Our target is a DUF3783 domain-containing protein from Robinsoniella, possibly just one domain of it.

The target sequence: MKSSTCVLLYGLKDTPKGEKVKAVLKKMGIEAKDIPLEEYYQPIGLLAGIPGFQKEERKYTGGGFPDEMMVMHLNSSQVDALLARFRQEGVERIDLKAIITEFNRSWNSLQLYLELHKEHETMTRRNP

The starting nanobody, numbered sequentially along the chain: QVQLVESGGGLVQAGGSLRLSCAASGYIHSDYYVGWFRQAPGKEREGVAAMRLSDDITLYADSVKGRFTISRDKGKNTVYLQMDSLKPEDTATYYCAAFYPYHYDRSKYQWGQGTQVTVSS

Structure prediction before any mutation:
Amino acid sequence: MKSSTCVLLYGLKDTPKGEKVKAVLKKMGIEAKDIPLEEYYQPIGLLAGIPGFQKEERKYTGGGFPDEMMVMHLNSSQVDALLARFRQEGVERIDLKAIITEFNRSWNSLQLYLELHKEHETMTRRNP
Amino acid sequence: QVQLVESGGGLVQAGGSLRLSCAASGYIHSDYYVGWFRQAPGKEREGVAAMRLSDDITLYADSVKGRFTISRDKGKNTVYLQMDSLKPEDTATYYCAAFYPYHYDRSKYQWGQGTQVTVSS
């Protein structure tokens, strides 16, 4: 019954930070997926292995995001445990973090990034 | 500070309808969503429907699509959930919230106190 945990990673493939992130996830038994650019149009629920989504036929051909992003198919206690483990093991902060929810699992990675980036800007006050 | 107050819950027979209201006292930033979550005994709180305040874009959980409709009255600062074709599995405490639908820390959401909906067979 607990076989569907997953974390989607953006902008971390082949980096020292990404390797630390994946090592922590592996220790916790959580599947890690580096999402390739061509899959950015897919529903994030599909990328995380949630059934019931049709594959998007279009392939994304644009550039990657300028920010790292981590998208968690985890419940609340698992998220808390993961973030605590990152602190314990000295994994550098990932500013754009989201969960997959009942509301957003049909979004693609581009939609999610734009929402997270807007939230981050709203929470970070601009200095004049 | 904003406070969210739910009303409109009650007992209804399966197949019936009910309309919930969520009145906001205070300002909610237009980038937020306002919407509904529900919690049945022994279960985690789950999202039901949400509306982005800036442009009224709506989101629905799969389990309620086609049966529930979220709407609002800007003049009254109130969000509504019209619940049609109700089923016993819709029985829960319904909570209004102001939130972002991807935000990982739900303790940061602004929550109402809840209203009970009971659907009898």

All the structures and binding outcomes that follow came from a predictive model, and none was measured.

In the first trial, the edits were D31W in CDR1 and Y100Q in CDR3, and predicted binding was essentially unchanged. Asp31 had only grazed the target, whereas tryptophan lay against its helical Thr122, Met123 and Arg126. Glutamine, like Tyr100, rested on the target's Glu119. The added contact brought no net gain, so the starting design remained the current lead.

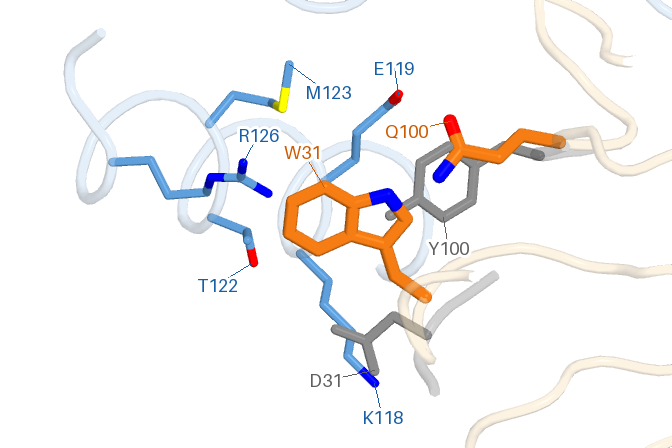
D31W and Y100Q near target Glu119, Thr122, Met123 and Arg126, with old side chains gray, new ones orange and target residues blue. The close-ups each come from a single predicted structure, whose polar contacts are dashed; the text follows the consensus of the predictions, so the two can differ.

Trial 2 paired Y33A in CDR1 with R52K in CDR2, and the modelled interface deteriorated. Alanine gave up Tyr33's light contact with the target's Trp107 and Glu115, while lysine kept Arg52's salt bridge to Glu115. The binder's Pro101 also slipped off Trp107. Retaining the positive charge was apparently not enough to preserve this patch.

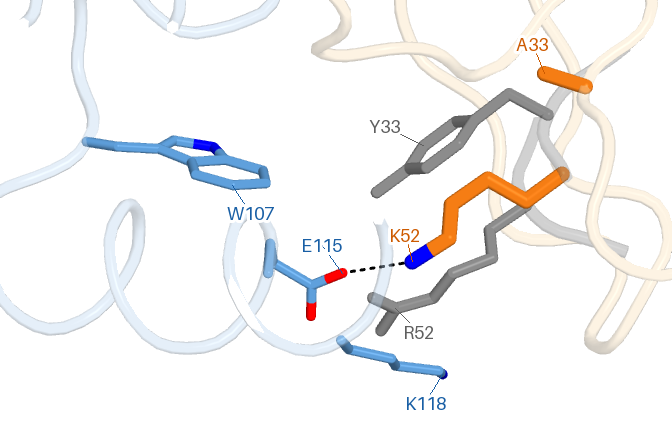
R52K and Y33A beside target Trp107, Glu115 and Lys118.

Trial 3 made two CDR3 edits, P101L and Y104H, and predicted binding was far weaker. Pro101 had touched the target's Phe103 and Trp107 and made a backbone hydrogen bond to its Thr101. Tyr104 had nestled against the target's Met72, Val79, Leu83 and Lys97. The variant could not be placed reliably, so there were no new contacts to interpret, though a smaller, polar histidine plausibly suited that greasy patch poorly.

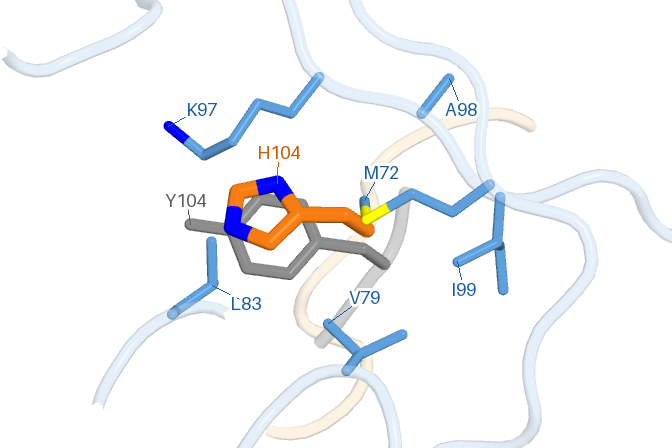
Y104H with target Met72, Val79, Leu83, Lys97, Ala98 and Ile99.

Trial 4 combined L59F in CDR2 with Y104F, a pair computed to be unfavorable. Leu59 had reached both Phe103 and Trp107 on the target, but phenylalanine reached only Phe103. Phe104 kept all of the tyrosine's partners. The lost Trp107 contact or the missing hydroxyl could have been responsible.

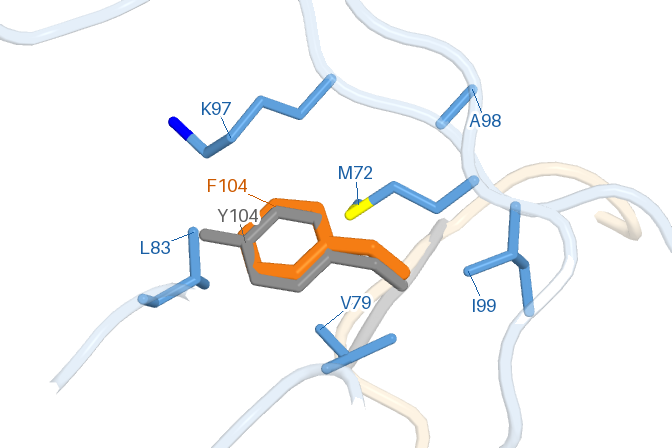
Y104F among target Met72, Val79, Leu83 and Lys97.

With D31T and Y104W in trial 5, predicted binding was stronger. Thr31 only brushed the target's Thr122, and the binder's His103 picked up the target's Met123. Trp104 met the same residues as the tyrosine had, so its larger ring may simply have covered that hydrophobic patch more fully. Neither edit was tested alone, and both went forward in the current lead.

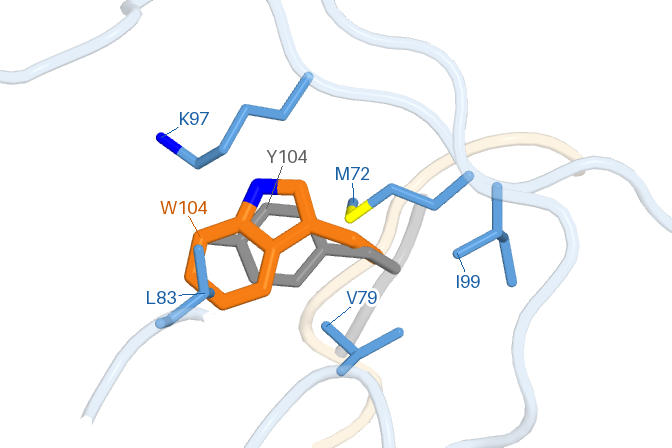
Y104W against target Met72, Val79, Leu83, Lys97 and Ile99.

Trial 6 brought Y100L and Y102F into CDR3, and the modelled interface deteriorated sharply. Leu100 still touched the target's Glu119 and added Met123. Phe102 kept the backbone pairing with the target's strand at Ile99, but lost the tyrosine's contact with Leu116 and its hydrogen bond to the Glu115 backbone. On the binder, Pro101 left target Trp107, and His103 left target Glu119 and Met123. These scattered losses suggested that the loop had shifted.

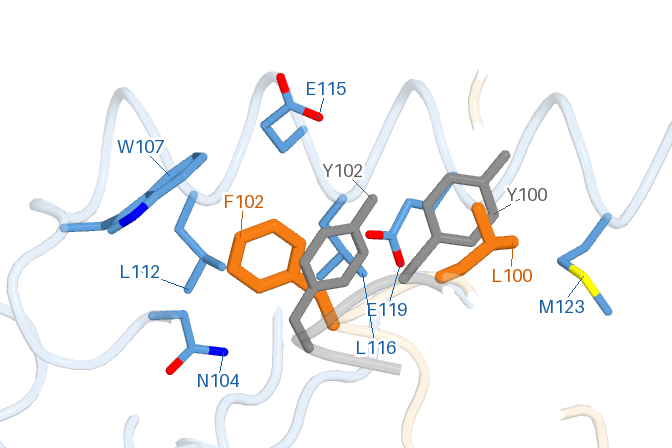
Y102F and Y100L near target Trp107, Leu112, Glu115, Leu116, Glu119 and Met123.

Trial 7 tested Y32K in CDR1 with Y102R, and predicted binding weakened. Lysine lost Tyr32's hydrogen bond to the target's Arg126. Arg102 abandoned the target's Ile99, Trp107 and Leu112, reaching instead toward His120, Met123 and the Asp95 backbone. The binder's Pro101 lost its contacts too. A charged side chain seemed a poor match for the largely hydrophobic site that Tyr102 had filled.

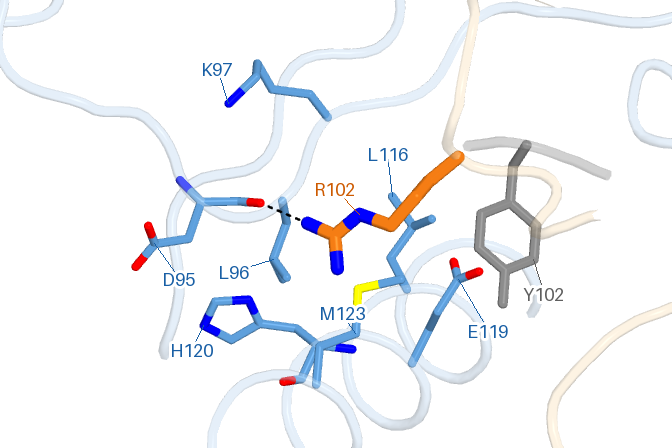
Y102R with target Asp95, Leu116, His120 and Met123.

Y33W and Y100L, in trial 8, were computed to be highly unfavorable. Trp33 merely skimmed the target's Trp107, and Leu100 stayed on its Glu119. Meanwhile, the binder's Arg52 and Tyr102 both lost their polar links to target Glu115. Y100L had now appeared in two large setbacks, which cast suspicion on it without isolating it.

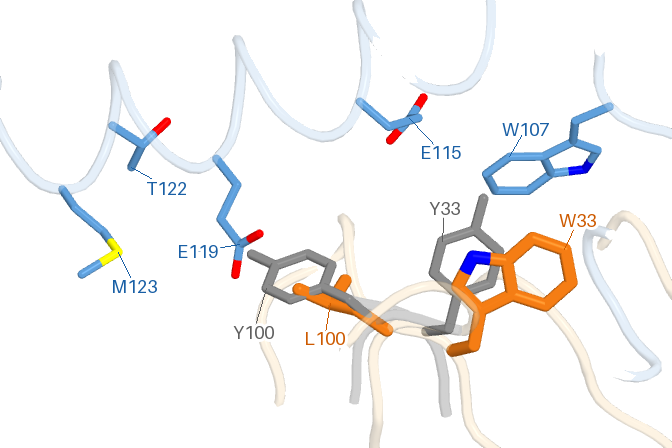
Y100L and Y33W near target Trp107, Glu115 and Glu119.

In trial 9, the edits were Y32F and R52Y, and predicted binding was much weaker. Phenylalanine lacked the hydroxyl for Tyr32's hydrogen bond to the target's Arg126. Neutral Tyr52 could not replace the salt bridge to the target's Glu115 and made only glancing contact with Lys118. Losing two polar anchors together probably explained the drop.

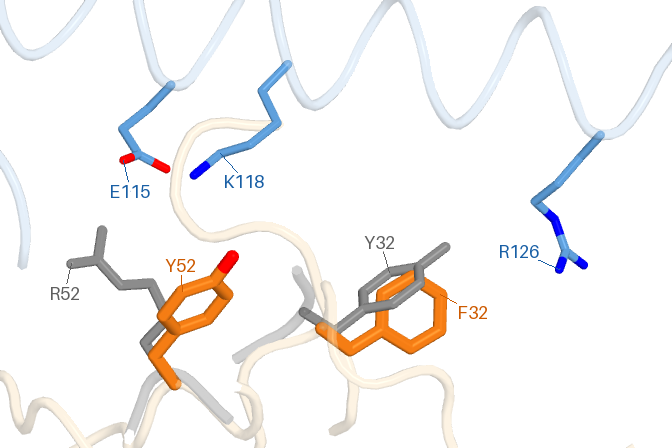
R52Y and Y32F with target Glu115, Lys118 and Arg126.

Trial 10 introduced L59G and P101A, and the modelled interface deteriorated markedly. With no side chain, Gly59 hardly reached the target's Phe103. Ala101 touched the target's Glu115 but gave up the proline's contacts with Thr101, Phe103 and Trp107. Both edits removed nonpolar bulk, likely leaving the target's aromatic loop poorly covered.

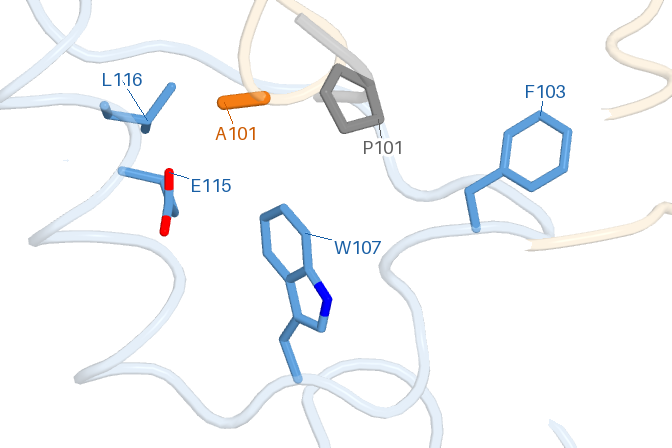
P101A near target Phe103, Trp107, Glu115 and Leu116.

For trial 11, Y102I was joined by the reversion W104Y, and predicted binding was weaker. Ile102 kept the backbone pairing with the target's Ile99 and much of the hydrophobic contact, but lost Glu119 and the hydrogen bond to Glu115. Tyr104 no longer reached the target's Val79. Smaller side chains may have filled both sites less well.

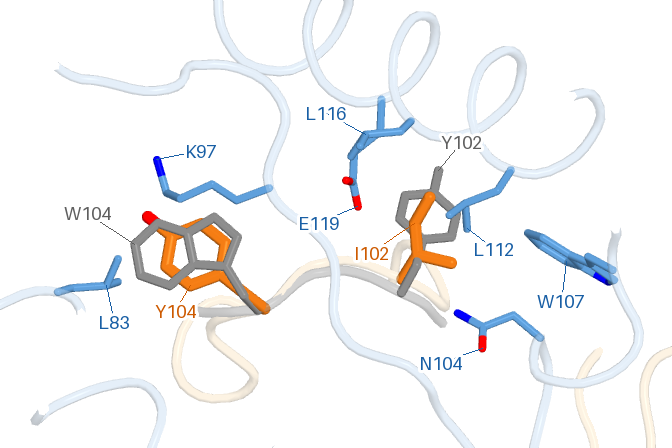
Y102I and W104Y with target Leu83, Lys97, Trp107, Leu112, Leu116 and Glu119.

Trial 12 coupled T31Y with Q110D in CDR3, and the result was computed to be unfavorable. Tyr31 leaned on the target's Lys118 rather than Thr122. Asp110 lost the glutamine's faint contact with the target's Arg126, forming no salt bridge despite its charge. The binder's His103 also left target Met123, but these modest changes did not clearly explain the result.

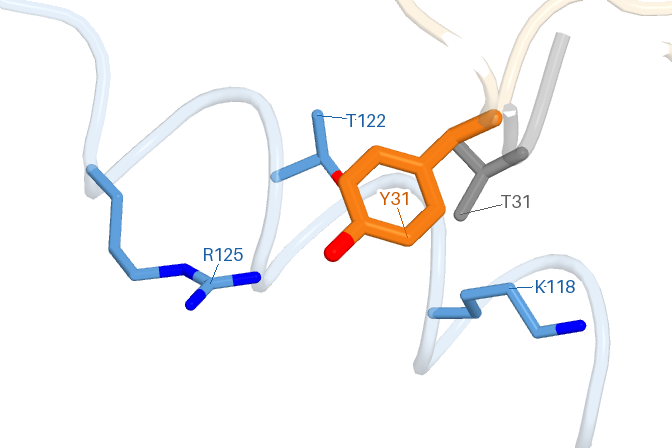
T31Y beside target Lys118, Thr122 and Arg125.

Trial 13 put P101M together with Y102F, and predicted binding was far stronger. Met101 stayed on the target's Phe103, lost Trp107, and traded the backbone hydrogen bond to Thr101 for one to Glu119. Phe102 lost the hydrogen bonds to the target's Ile99 and Glu115, but kept the tyrosine's packing partners, added Ala98, and also bonded to Glu119 through its backbone. The binder's Leu59 regained target Trp107.

Recall that Y102F had fared badly in trial 6, so its value seemed to depend on its neighbors. Replacing proline frees a backbone NH, which may have let the loop settle around the target's Glu119. Leucine would have freed it too, however, so methionine's shape or the accompanying edit presumably mattered as well. Both edits entered the current lead.

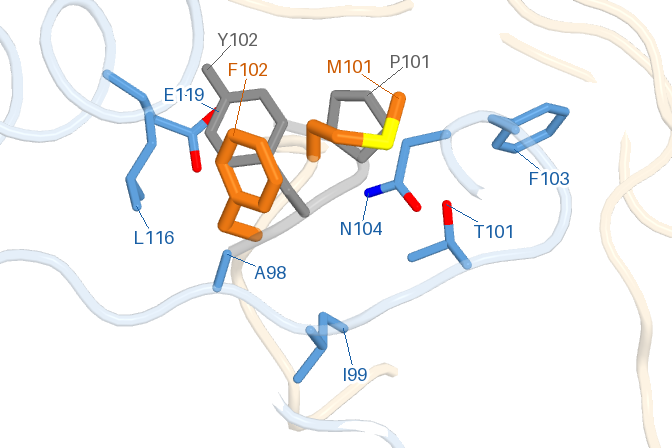
Y102F and P101M near target Ala98, Ile99, Thr101, Phe103, Leu116 and Glu119.

Trial 14 applied R52I and the reversion F102Y, and predicted binding fell steeply. Arg52 had bridged to the target's Glu115, albeit close to the like-charged Lys118, and Phe102 had sat among Ala98, Trp107, Leu112 and Leu116. No dependable arrangement emerged for the variant. Isoleucine could not form the salt bridge, a plausible cause, though the restored hydroxyl may also have been costly.

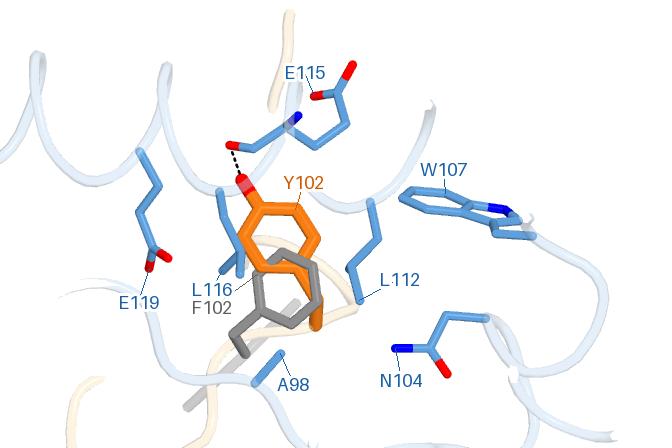
F102Y among target Ala98, Trp107, Leu112, Glu115, Leu116 and Glu119.

Trial 15 combined H29S in CDR1 with I57L in CDR2, and the modelled interface improved. Serine, like His29, only grazed the target's Arg126, and position 57 had no lasting contact before or after. The binder's Met101 gained target Trp107, perhaps indirectly, but the edited residues' own contacts did not explain the improvement. Both edits were kept.

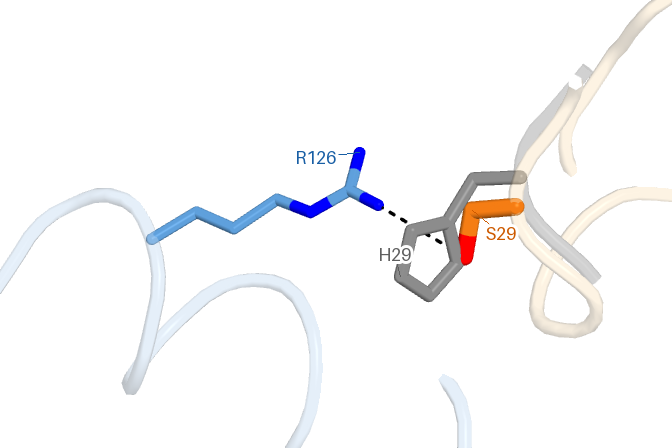
H29S near target Arg126.

That design was the best overall. It carried H29S, D31T, I57L, P101M, Y102F and Y104W, and its predicted binding was far stronger than at the start, with a confidently modelled interface.

Its sequence: QVQLVESGGGLVQAGGSLRLSCAASGYISSTYYVGWFRQAPGKEREGVAAMRLSDDLTLYADSVKGRFTISRDKGKNTVYLQMDSLKPEDTATYYCAAFYMFHWDRSKYQWGQGTQVTVSS

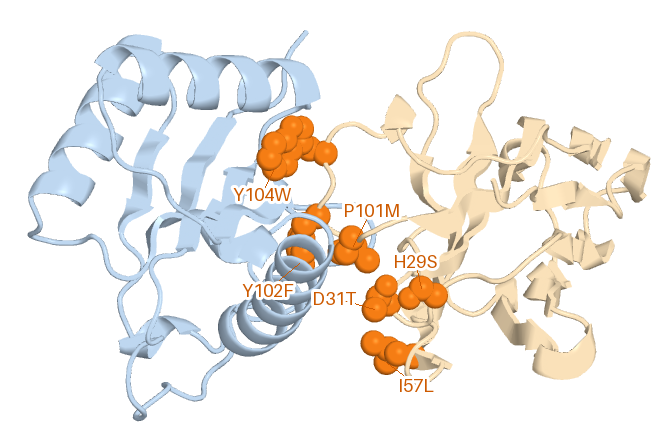
The final complex, with the target pale blue, the binder pale orange and side chains that differ from the start shown as orange spheres.

So what did this target want from a binder? The predictions favored a CDR3 with large nonpolar side chains. Met101 lay on the target's Phe103 and Trp107, Phe102 sat against its Ala98, Leu112 and Leu116, and both offered backbone hydrogen bonds to its Glu119. Trp104 covered the target's Met72, Val79, Leu83 and Ile99 and hydrogen-bonded to Asp80. The binder's Leu59 helped enclose target Phe103, along with Phe37, Ala50 and Phe99, which were never varied.

Around that core, the predictions favored polar anchors: Arg52 and Tyr33 at target Glu115, Tyr100 at target Arg126, and the untested Arg106 at target Glu102. They went against designs that replaced Arg52, Tyr32 or Tyr33, put leucine at 100 or a charge at 102, or shrank the side chains at 59, 101 or 104. Because every trial changed two residues, these preferences remained inferences about combinations, and the same edit could fare very differently with a new partner.